# Designing a minibinder for a cyanobacterial GAF domain

The target is a GAF domain-containing protein from Cyanophyceae, possibly just one domain of it.

Target sequence: MVNSVSTDISMPHPDFAAALSCVCQAINWDYGEVWIPNPETTLLELSPFWYCHPNRSSDRLDALEKFRACSEQFVLSIDQGLPGRIWRSRQPEWVNDVATQPEDYFLRNQIAKAFNVKAGFGFPVVYDQASIGILVFFTDYACEEDHCLVQVAIAAATTYRA

Starting binder sequence: MAIIIIRIRFSPELNKWILRVYLLKESGEEELLFAYVFKRNPTDRIVNAFHEVGQVHDPNARLRVER

The two are predicted to dock like this:
Amino acid sequence: MVNSVSTDISMPHPDFAAALSCVCQAINWDYGEVWIPNPETTLLELSPFWYCHPNRSSDRLDALEKFRACSEQFVLSIDQGLPGRIWRSRQPEWVNDVATQPEDYFLRNQIAKAFNVKAGFGFPVVYDQASIGILVFFTDYACEEDHCLVQVAIAAATTYRA
Amino acid sequence: MAIIIIRIRFSPELNKWILRVYLLKESGEEELLFAYVFKRNPTDRIVNAFHEVGQVHDPNARLRVER
Repeated sequence: MVNSVSTDISMPHPDFAAALSCVCQAINWDYGEVWIPNPETTLLELSPFWYCHPNRSSDRLDALEKFRACSEQFVLSIDQGLPGRIWRSRQPEWVNDVATQPEDYFLRNQIAKAFNVKAGFGFPVVYDQASIGILVFFTDYACEEDHCLVQVAIAAATTYRA
Repeated sequence: MAIIIIRIRFSPELNKWILRVYLLKESGEEELLFAYVFKRNPTDRIVNAFHEVGQVHDPNARLRVER
């Protein structure tokens, strides 16, 4: 058996709250959340970290809070849904409109439809070659993948400590 | 007037809570709209948010919850 030379003495405590706020503000998207992988159980749990862009109407913020409420207590398997696929692939992924996807592609499709959650994408936060969080962002309009926007988001999430 | 029925049941097989949302039509016919599986018993706040999700299918439907 090949011994891994990576030593997980102590994972840094990533500031997910700062990462979410930096990304949402940098790309002007509505909402961000973090999923925490557990490789021992192969489960992905929605963490308590989430963010709504503050420069939105009260009706929009109310809708996003309800989207969050419906999302709480979700647990995904690896490769399940958008966050689960990102955990498997370790690559960013974009969905033009999550509300129009079948449930097995985006489990929260009905919730997204109700609260006007449309384009979405995410990417992993990696430490010592392991994903320690899967960040997922949504906005209120459908759009095709913007690779530059994704790179801005990744940069914003990784430079918040500077 | 149509009614949105939300049924919440614990599944021992899954060790999870199942929330099912139905549209009960005036004819008496029930149509399953969608279902979600939860780690814990959904709170009243969560159930009320799912009433709004169900109203996508009939905006004026009243809510009935069966636990």

All structures and outcomes here are computed predictions, with no experimental test behind them.

## The binder's helix and third strand

The first design adds Arg45Leu and Val56Phe to the template, the best binder so far, which for now is the starting sequence. Arg45 forms a salt bridge with target Glu72 and rests on target Ala69, while Val56 lies against target Lys113 and Ala114. The predicted effect is negative, and the model cannot place the binder reliably. Either the missing charge or the bulky ring could be responsible.

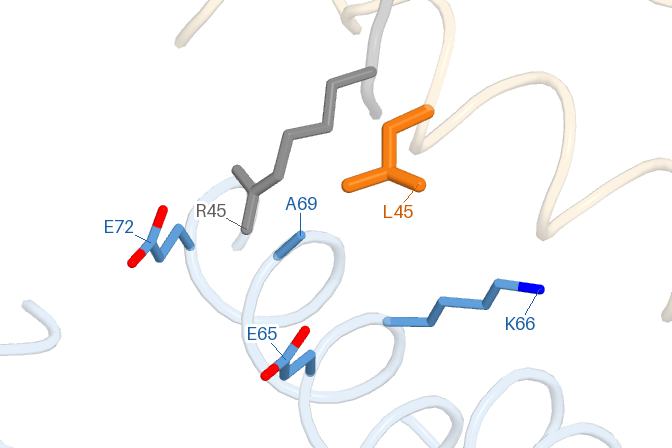
Arg45Leu near target Glu65, Lys66, Ala69 and Glu72, with the old side chain gray, the new one orange and target residues blue. The close-ups each come from a single predicted structure, whose polar contacts are dashed; a bond that most other predictions lack is treated as absent in the text.

Phe34Ser replaces a ring on the third strand that leans on target Gln110. The calculation is essentially indifferent, so the template stays. Serine only grazes Gln110. Elsewhere, the backbone of binder Arg40 gains a hydrogen bond to target Gln73, while binder Tyr36 loses one to target Leu107. The ring seems to contribute little on balance.

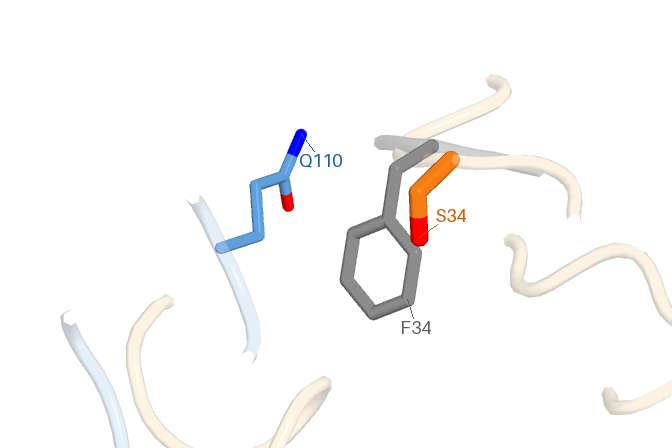
Phe34Ser beside target Gln110.

Arg45Val and Val56Pro change the helix residues facing target Glu72 and Ala114, respectively. A large predicted loss follows, with no dependable docking arrangement. Valine cannot make a salt bridge, and proline lacks the backbone NH used in helical hydrogen bonding, so both are plausible causes.

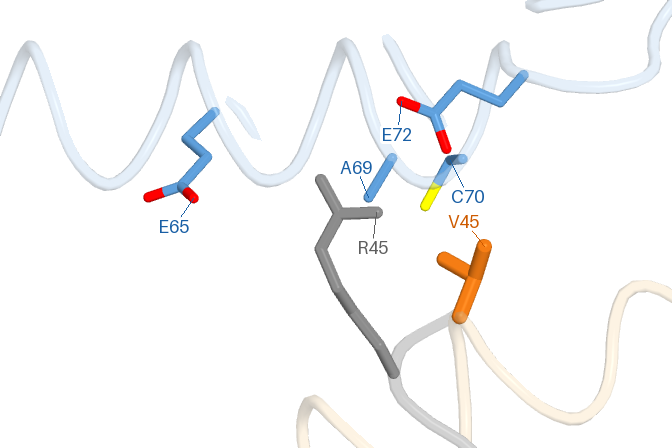
Arg45Val overlaid on the template's pose, near target Glu65, Ala69, Cys70 and Glu72.

## The connecting loop and position 52

Pro42Asn alters the loop between strand and helix, where proline just brushes target Gln73. It is strongly disfavored by the calculation, and the binder's placement becomes uncertain. So faint a contact hardly explains this, but proline's rigidity may help hold the loop in shape.

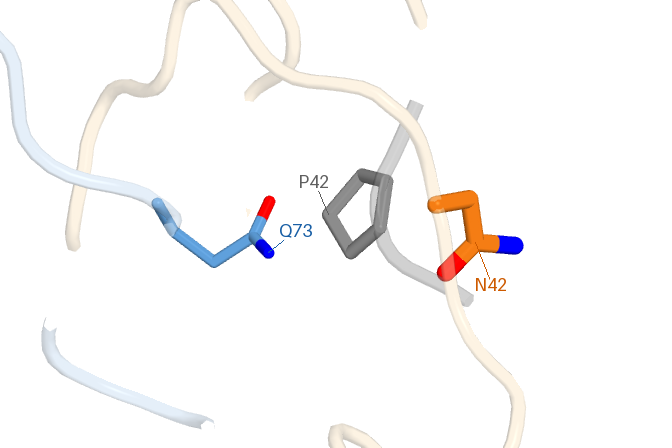
Pro42Asn near target Gln73.

Glu52Arg reverses the charge of a helix residue that pairs with target Lys66 and also touches target Phe115. The predicted effect is strongly negative. No trustworthy complex emerges, probably because an attraction to the lysine has become a repulsion.

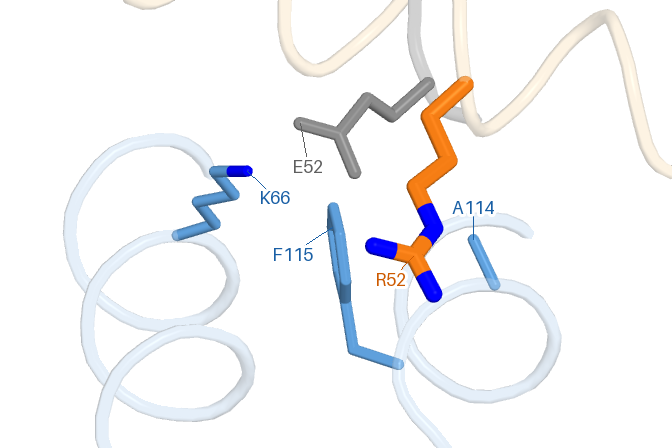
Glu52Arg with target Lys66, Ala114 and Phe115.

Glu52Leu puts a neutral, hydrophobic side chain in place of the same partner for target Lys66 and Phe115. The result is a predicted loss, milder than with arginine, though the docking is again unresolved. That order would fit a preference for negative charge, since leucine removes the attraction without adding repulsion.

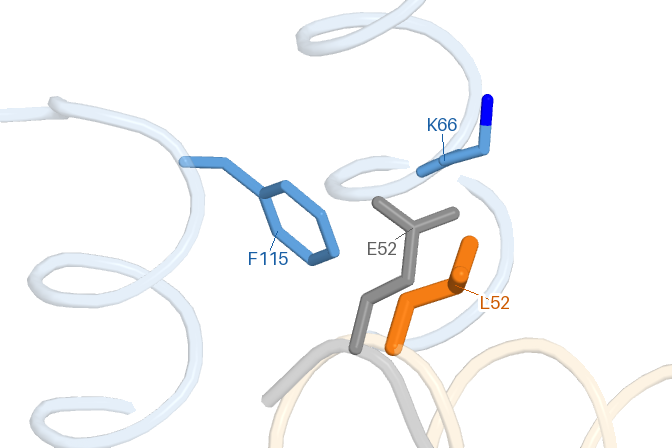
Glu52Leu with target Lys66 and Phe115.

Back in the loop, Asn41Ser shortens a residue that scarcely reaches target Gln73. The calculation disfavors it, and the starting sequence remains the template. Serine makes the same marginal contact, so the interface offers no explanation.

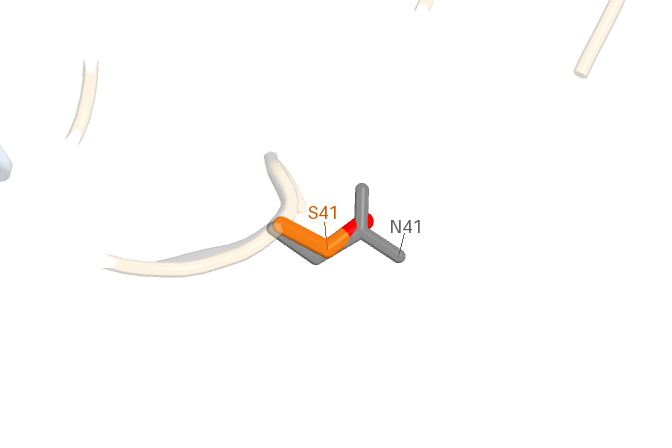
Asn41Ser, with no target residue close enough to be drawn.

## The helix face and the adjoining strand

The next design combines Ile46Val and Val53Trp. Ile46 only skims target Ala69 and Gln73, whereas Val53 nestles among target Gln110, Ile111, Ala114 and Phe115. The predicted loss is large, and the model settles on no clear pose. Tryptophan may be too big for that enclosed spot, although the change at 46 could also contribute.

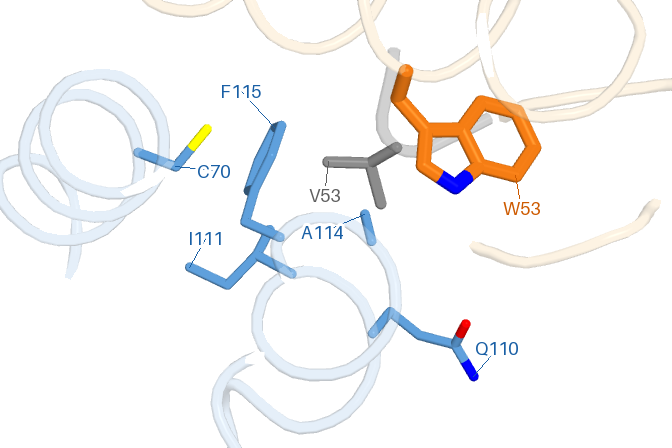
Val53Trp among target Cys70, Gln110, Ile111, Ala114 and Phe115.

Phe50Tyr adds a hydroxyl to a helix ring lying against target Cys70 and Ile111. The predicted effect is positive, and this design becomes the template. Tyrosine keeps both contacts and adds a hydrogen bond to the backbone of Cys70. The likely benefit is a polar anchor gained without giving up hydrophobic packing.

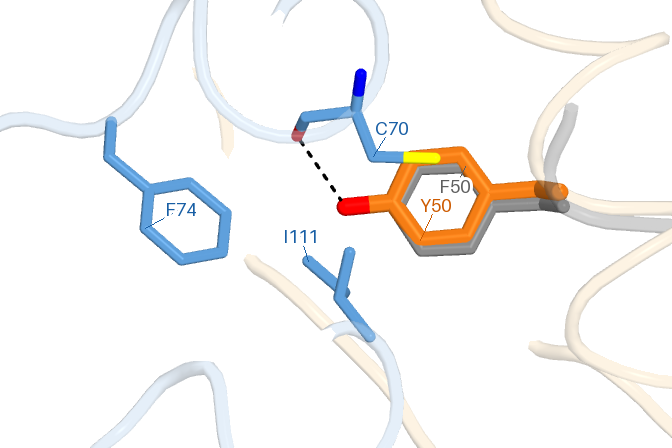
Phe50Tyr with target Cys70, Phe74 and Ile111.

Phe34Met comes together with Lys39Ala. Phe34 touches target Gln110, and Lys39 forms a salt bridge with target Glu45 while resting on target Val75. The pair is heavily disfavored by the calculation, leaving the pose in doubt. Because position 34 tolerates serine, suspicion falls on removing the lysine, but that mutation is not tested alone.

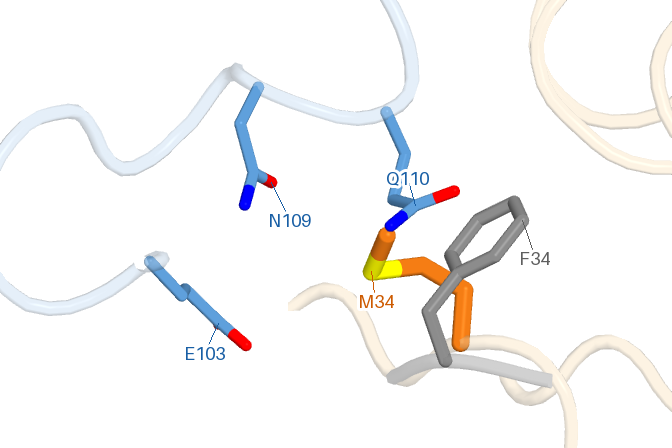
Phe34Met overlaid on the template's pose, near target Glu103, Asn109 and Gln110.

Phe38Leu swaps a strand ring that contacts target Gln73 and Phe74 for a smaller, branched side chain. It brings a large predicted gain and is carried forward. Leucine keeps both partners, binder Lys39 now packs against Gln73, binder Arg40 hydrogen-bonds to it, and binder Ala49 reaches target Lys66. Less bulk probably lets the neighboring loop and helix settle closer to the target.

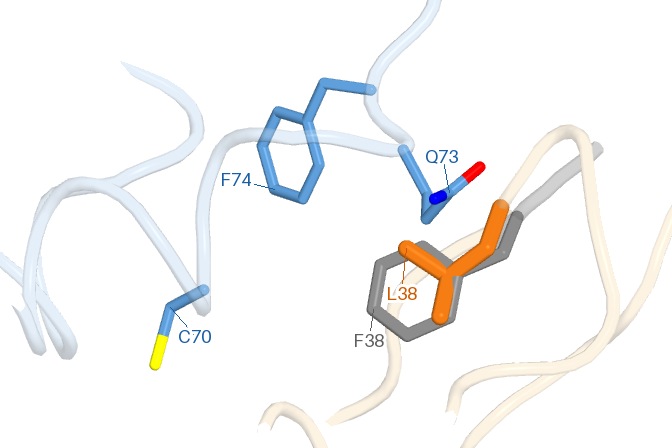
Phe38Leu with target Cys70, Gln73 and Phe74.

Ile46Leu and Glu52Asp are both chemically conservative. In the current template, Ile46 sits against target Ala69 and Gln73, and Glu52 against target Lys66 and Phe115. The predicted effect is sharply negative. Leu46 trades Ala69 for target Cys70, and Asp52 keeps the salt bridge to Lys66, but binder residues 36, 38 and 39 each lose a contact. Altered shape or reach may shift the whole binder. Whichever mutation is responsible, keeping the charge at 52 is not enough here.

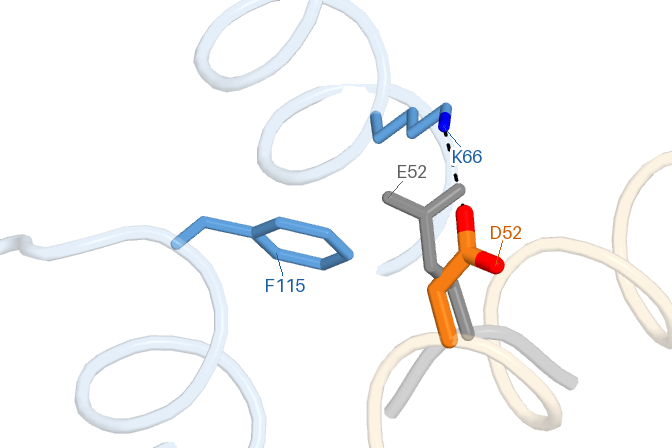
Glu52Asp with target Lys66 and Phe115.

Val53Glu puts a charge where valine meets target Gln110, Ile111, Ala114 and Phe115. The calculation strongly disfavors it and finds no convincing placement. Burying a carboxylate in this largely hydrophobic patch is probably costly. With the tryptophan design, this suggests that position 53 should be compact and nonpolar.

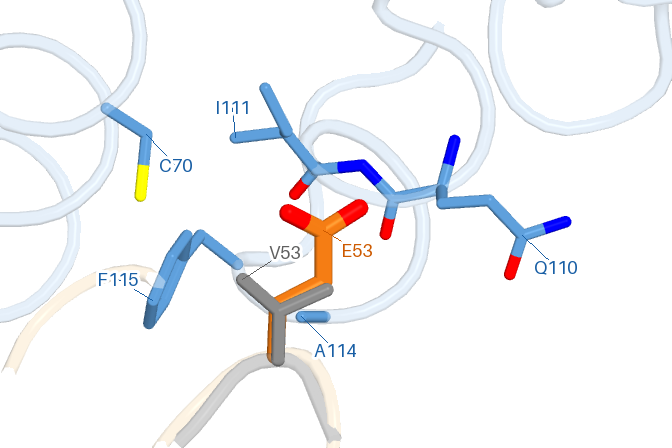
Val53Glu overlaid on the template's pose, among target Cys70, Gln110, Ile111, Ala114 and Phe115.

## Position 36, the loop and the helix

Tyr36Ile replaces a strand residue that contacts target Phe74, Leu107 and Ile111 and hydrogen-bonds to the backbone of Leu107. A large predicted loss results. Isoleucine retains only Phe74, and binder residues 38 to 40 also shed contacts. In this template, the tyrosine's reach and hydroxyl appear to steady the strand and loop together.

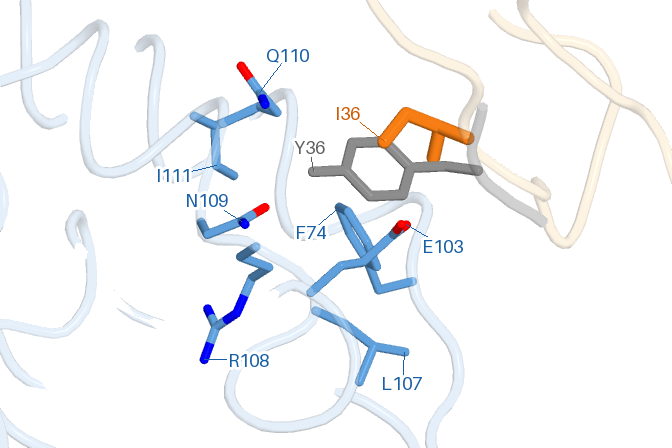
Tyr36Ile near target Phe74, Leu107, Gln110 and Ile111.

Leu38Phe and Arg40His are made together. Leu38 lies against target Gln73 and Phe74, while Arg40 hydrogen-bonds to Gln73 through both backbone and side chain. The predicted effect is strongly negative. Phe38 touches only Gln73, His40 finds no lasting partner, and binder Tyr36 lets go of target Leu107. The earlier single mutation at 38 suggests that restoring the ring is costly, so histidine's share is unclear.

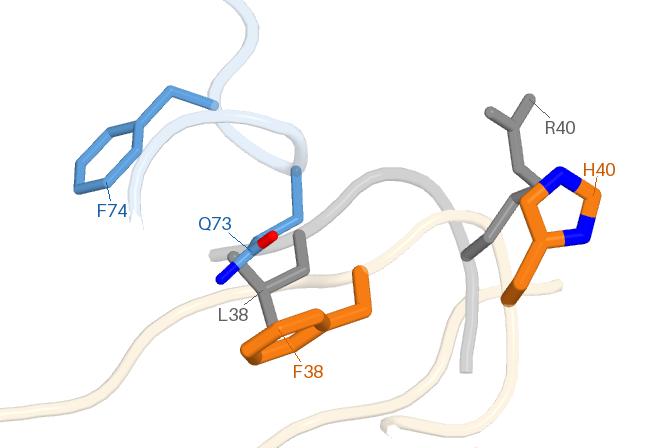
Leu38Phe and Arg40His near target Gln73 and Phe74.

Ala49Leu and His57Trp enlarge two helix residues. Ala49 contacts target Lys66, and His57 by now only grazes target Gln110. This design is favored by the calculation and becomes the template. Leu49 spans Lys66 and target Cys70, while Trp57 stays marginal. Binder Tyr36 gains contacts with target Glu103, Arg108 and Asn109 but leaves Ile111, and binder Lys39 loses its salt bridge. Leucine filling a gap is a plausible reason, though the two mutations cannot be separated.

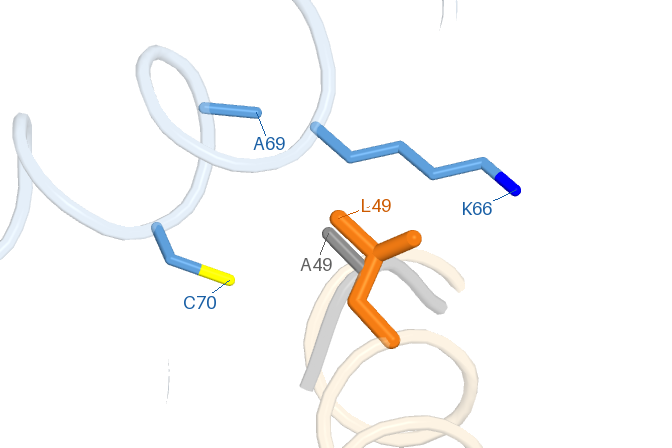
Ala49Leu with target Lys66, Ala69 and Cys70.

Next come Tyr36Thr and Trp57Leu. Tyr36 now contacts target Phe74, Glu103 and the stretch from Leu107 to Gln110, with several hydrogen bonds, whereas Trp57 hardly meets target Gln110. The predicted loss is large. Thr36 only skims Phe74 and Glu103, Leu57 has no stable contact, and binder Tyr50 slips off target Cys70. Losing the tyrosine's network may matter, but the change at 57 could too.

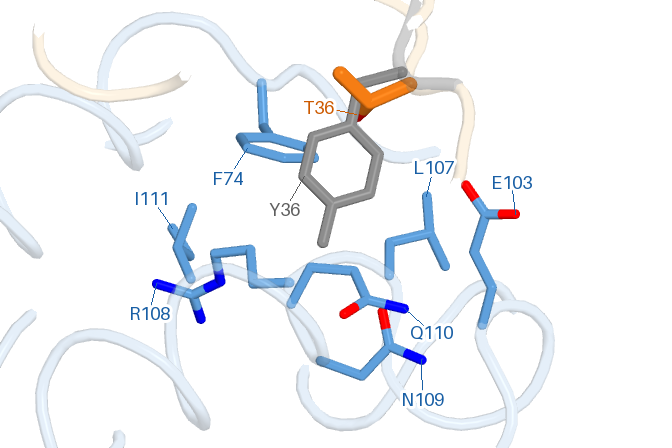
Tyr36Thr near target Phe74, Glu103 and Leu107 through Ile111.

Tyr36Val replaces the same well-connected tyrosine, this time with Lys39Arg. Lys39 packs against target Gln73 and shares a backbone hydrogen bond with it. The predicted effect is about neutral, and the template is kept. Val36 scarcely contacts target Phe74, while Arg39 preserves the Gln73 interactions and adds target Val75. Binder Ile46 also picks up Gln73, and binder Glu52 picks up target Phe115. These additions may offset the missing ring, though the contacts do not fully explain why valine fares so differently from isoleucine and threonine.

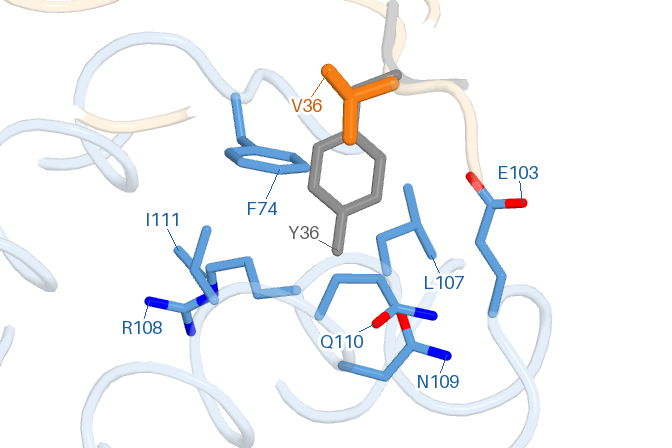
Tyr36Val near target Phe74, Glu103 and Leu107 through Ile111.

## The whole interface

The best design carries Phe38Leu, Ala49Leu, Phe50Tyr and His57Trp. It shows a large predicted gain over the start, and its interface is modelled with confidence.

Final binder sequence: MAIIIIRIRFSPELNKWILRVYLLKESGEEELLFAYVLKRNPTDRIVNLYHEVGQVWDPNARLRVER

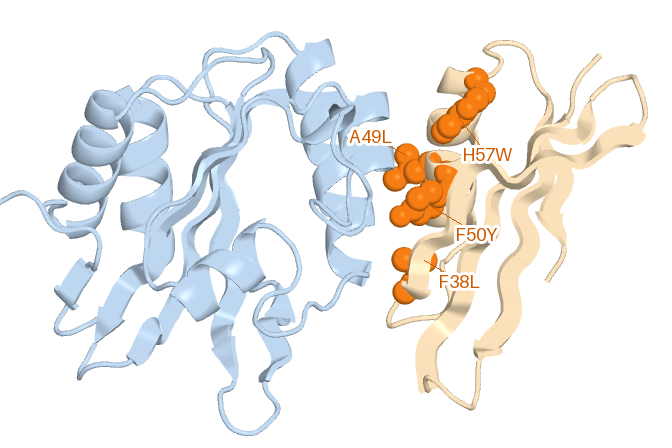
The final complex, with the target pale blue, the binder pale orange and side chains that differ from the start as orange spheres.

Along the binder's helix, the predictions favor hydrophobic side chains of well-matched size. Val53 fits the patch around target Ile111, Ala114 and Phe115, with Val56 alongside. Tyr50 combines packing with a hydrogen bond to the backbone of target Cys70. Leu49 covers target Lys66 and Cys70, although its benefit is seen only together with Trp57. Two charges flank this face: Glu52 pairs with target Lys66, and Arg45 pairs in the final model with target Glu65.

On the strand and loop, the predictions favor leucine over phenylalanine at 38, with long, basic residues at 39 and 40 engaging target Gln73. Tyrosine is the best-supported choice at 36, where it reaches the backbone of target Leu107, Asn109 and Gln110, though valine is tolerated in company with Arg39. Position 34 does not seem to need its ring.

The calculations argue against an acidic residue at 53, a positive or hydrophobic one at 52, and replacing Asn41 or Pro42 despite their faint contacts. With less certainty, because these mutations come in pairs, they also discourage great bulk at 53, a ring or proline at 56, changes at 46, and removing the charge at 39 or 45.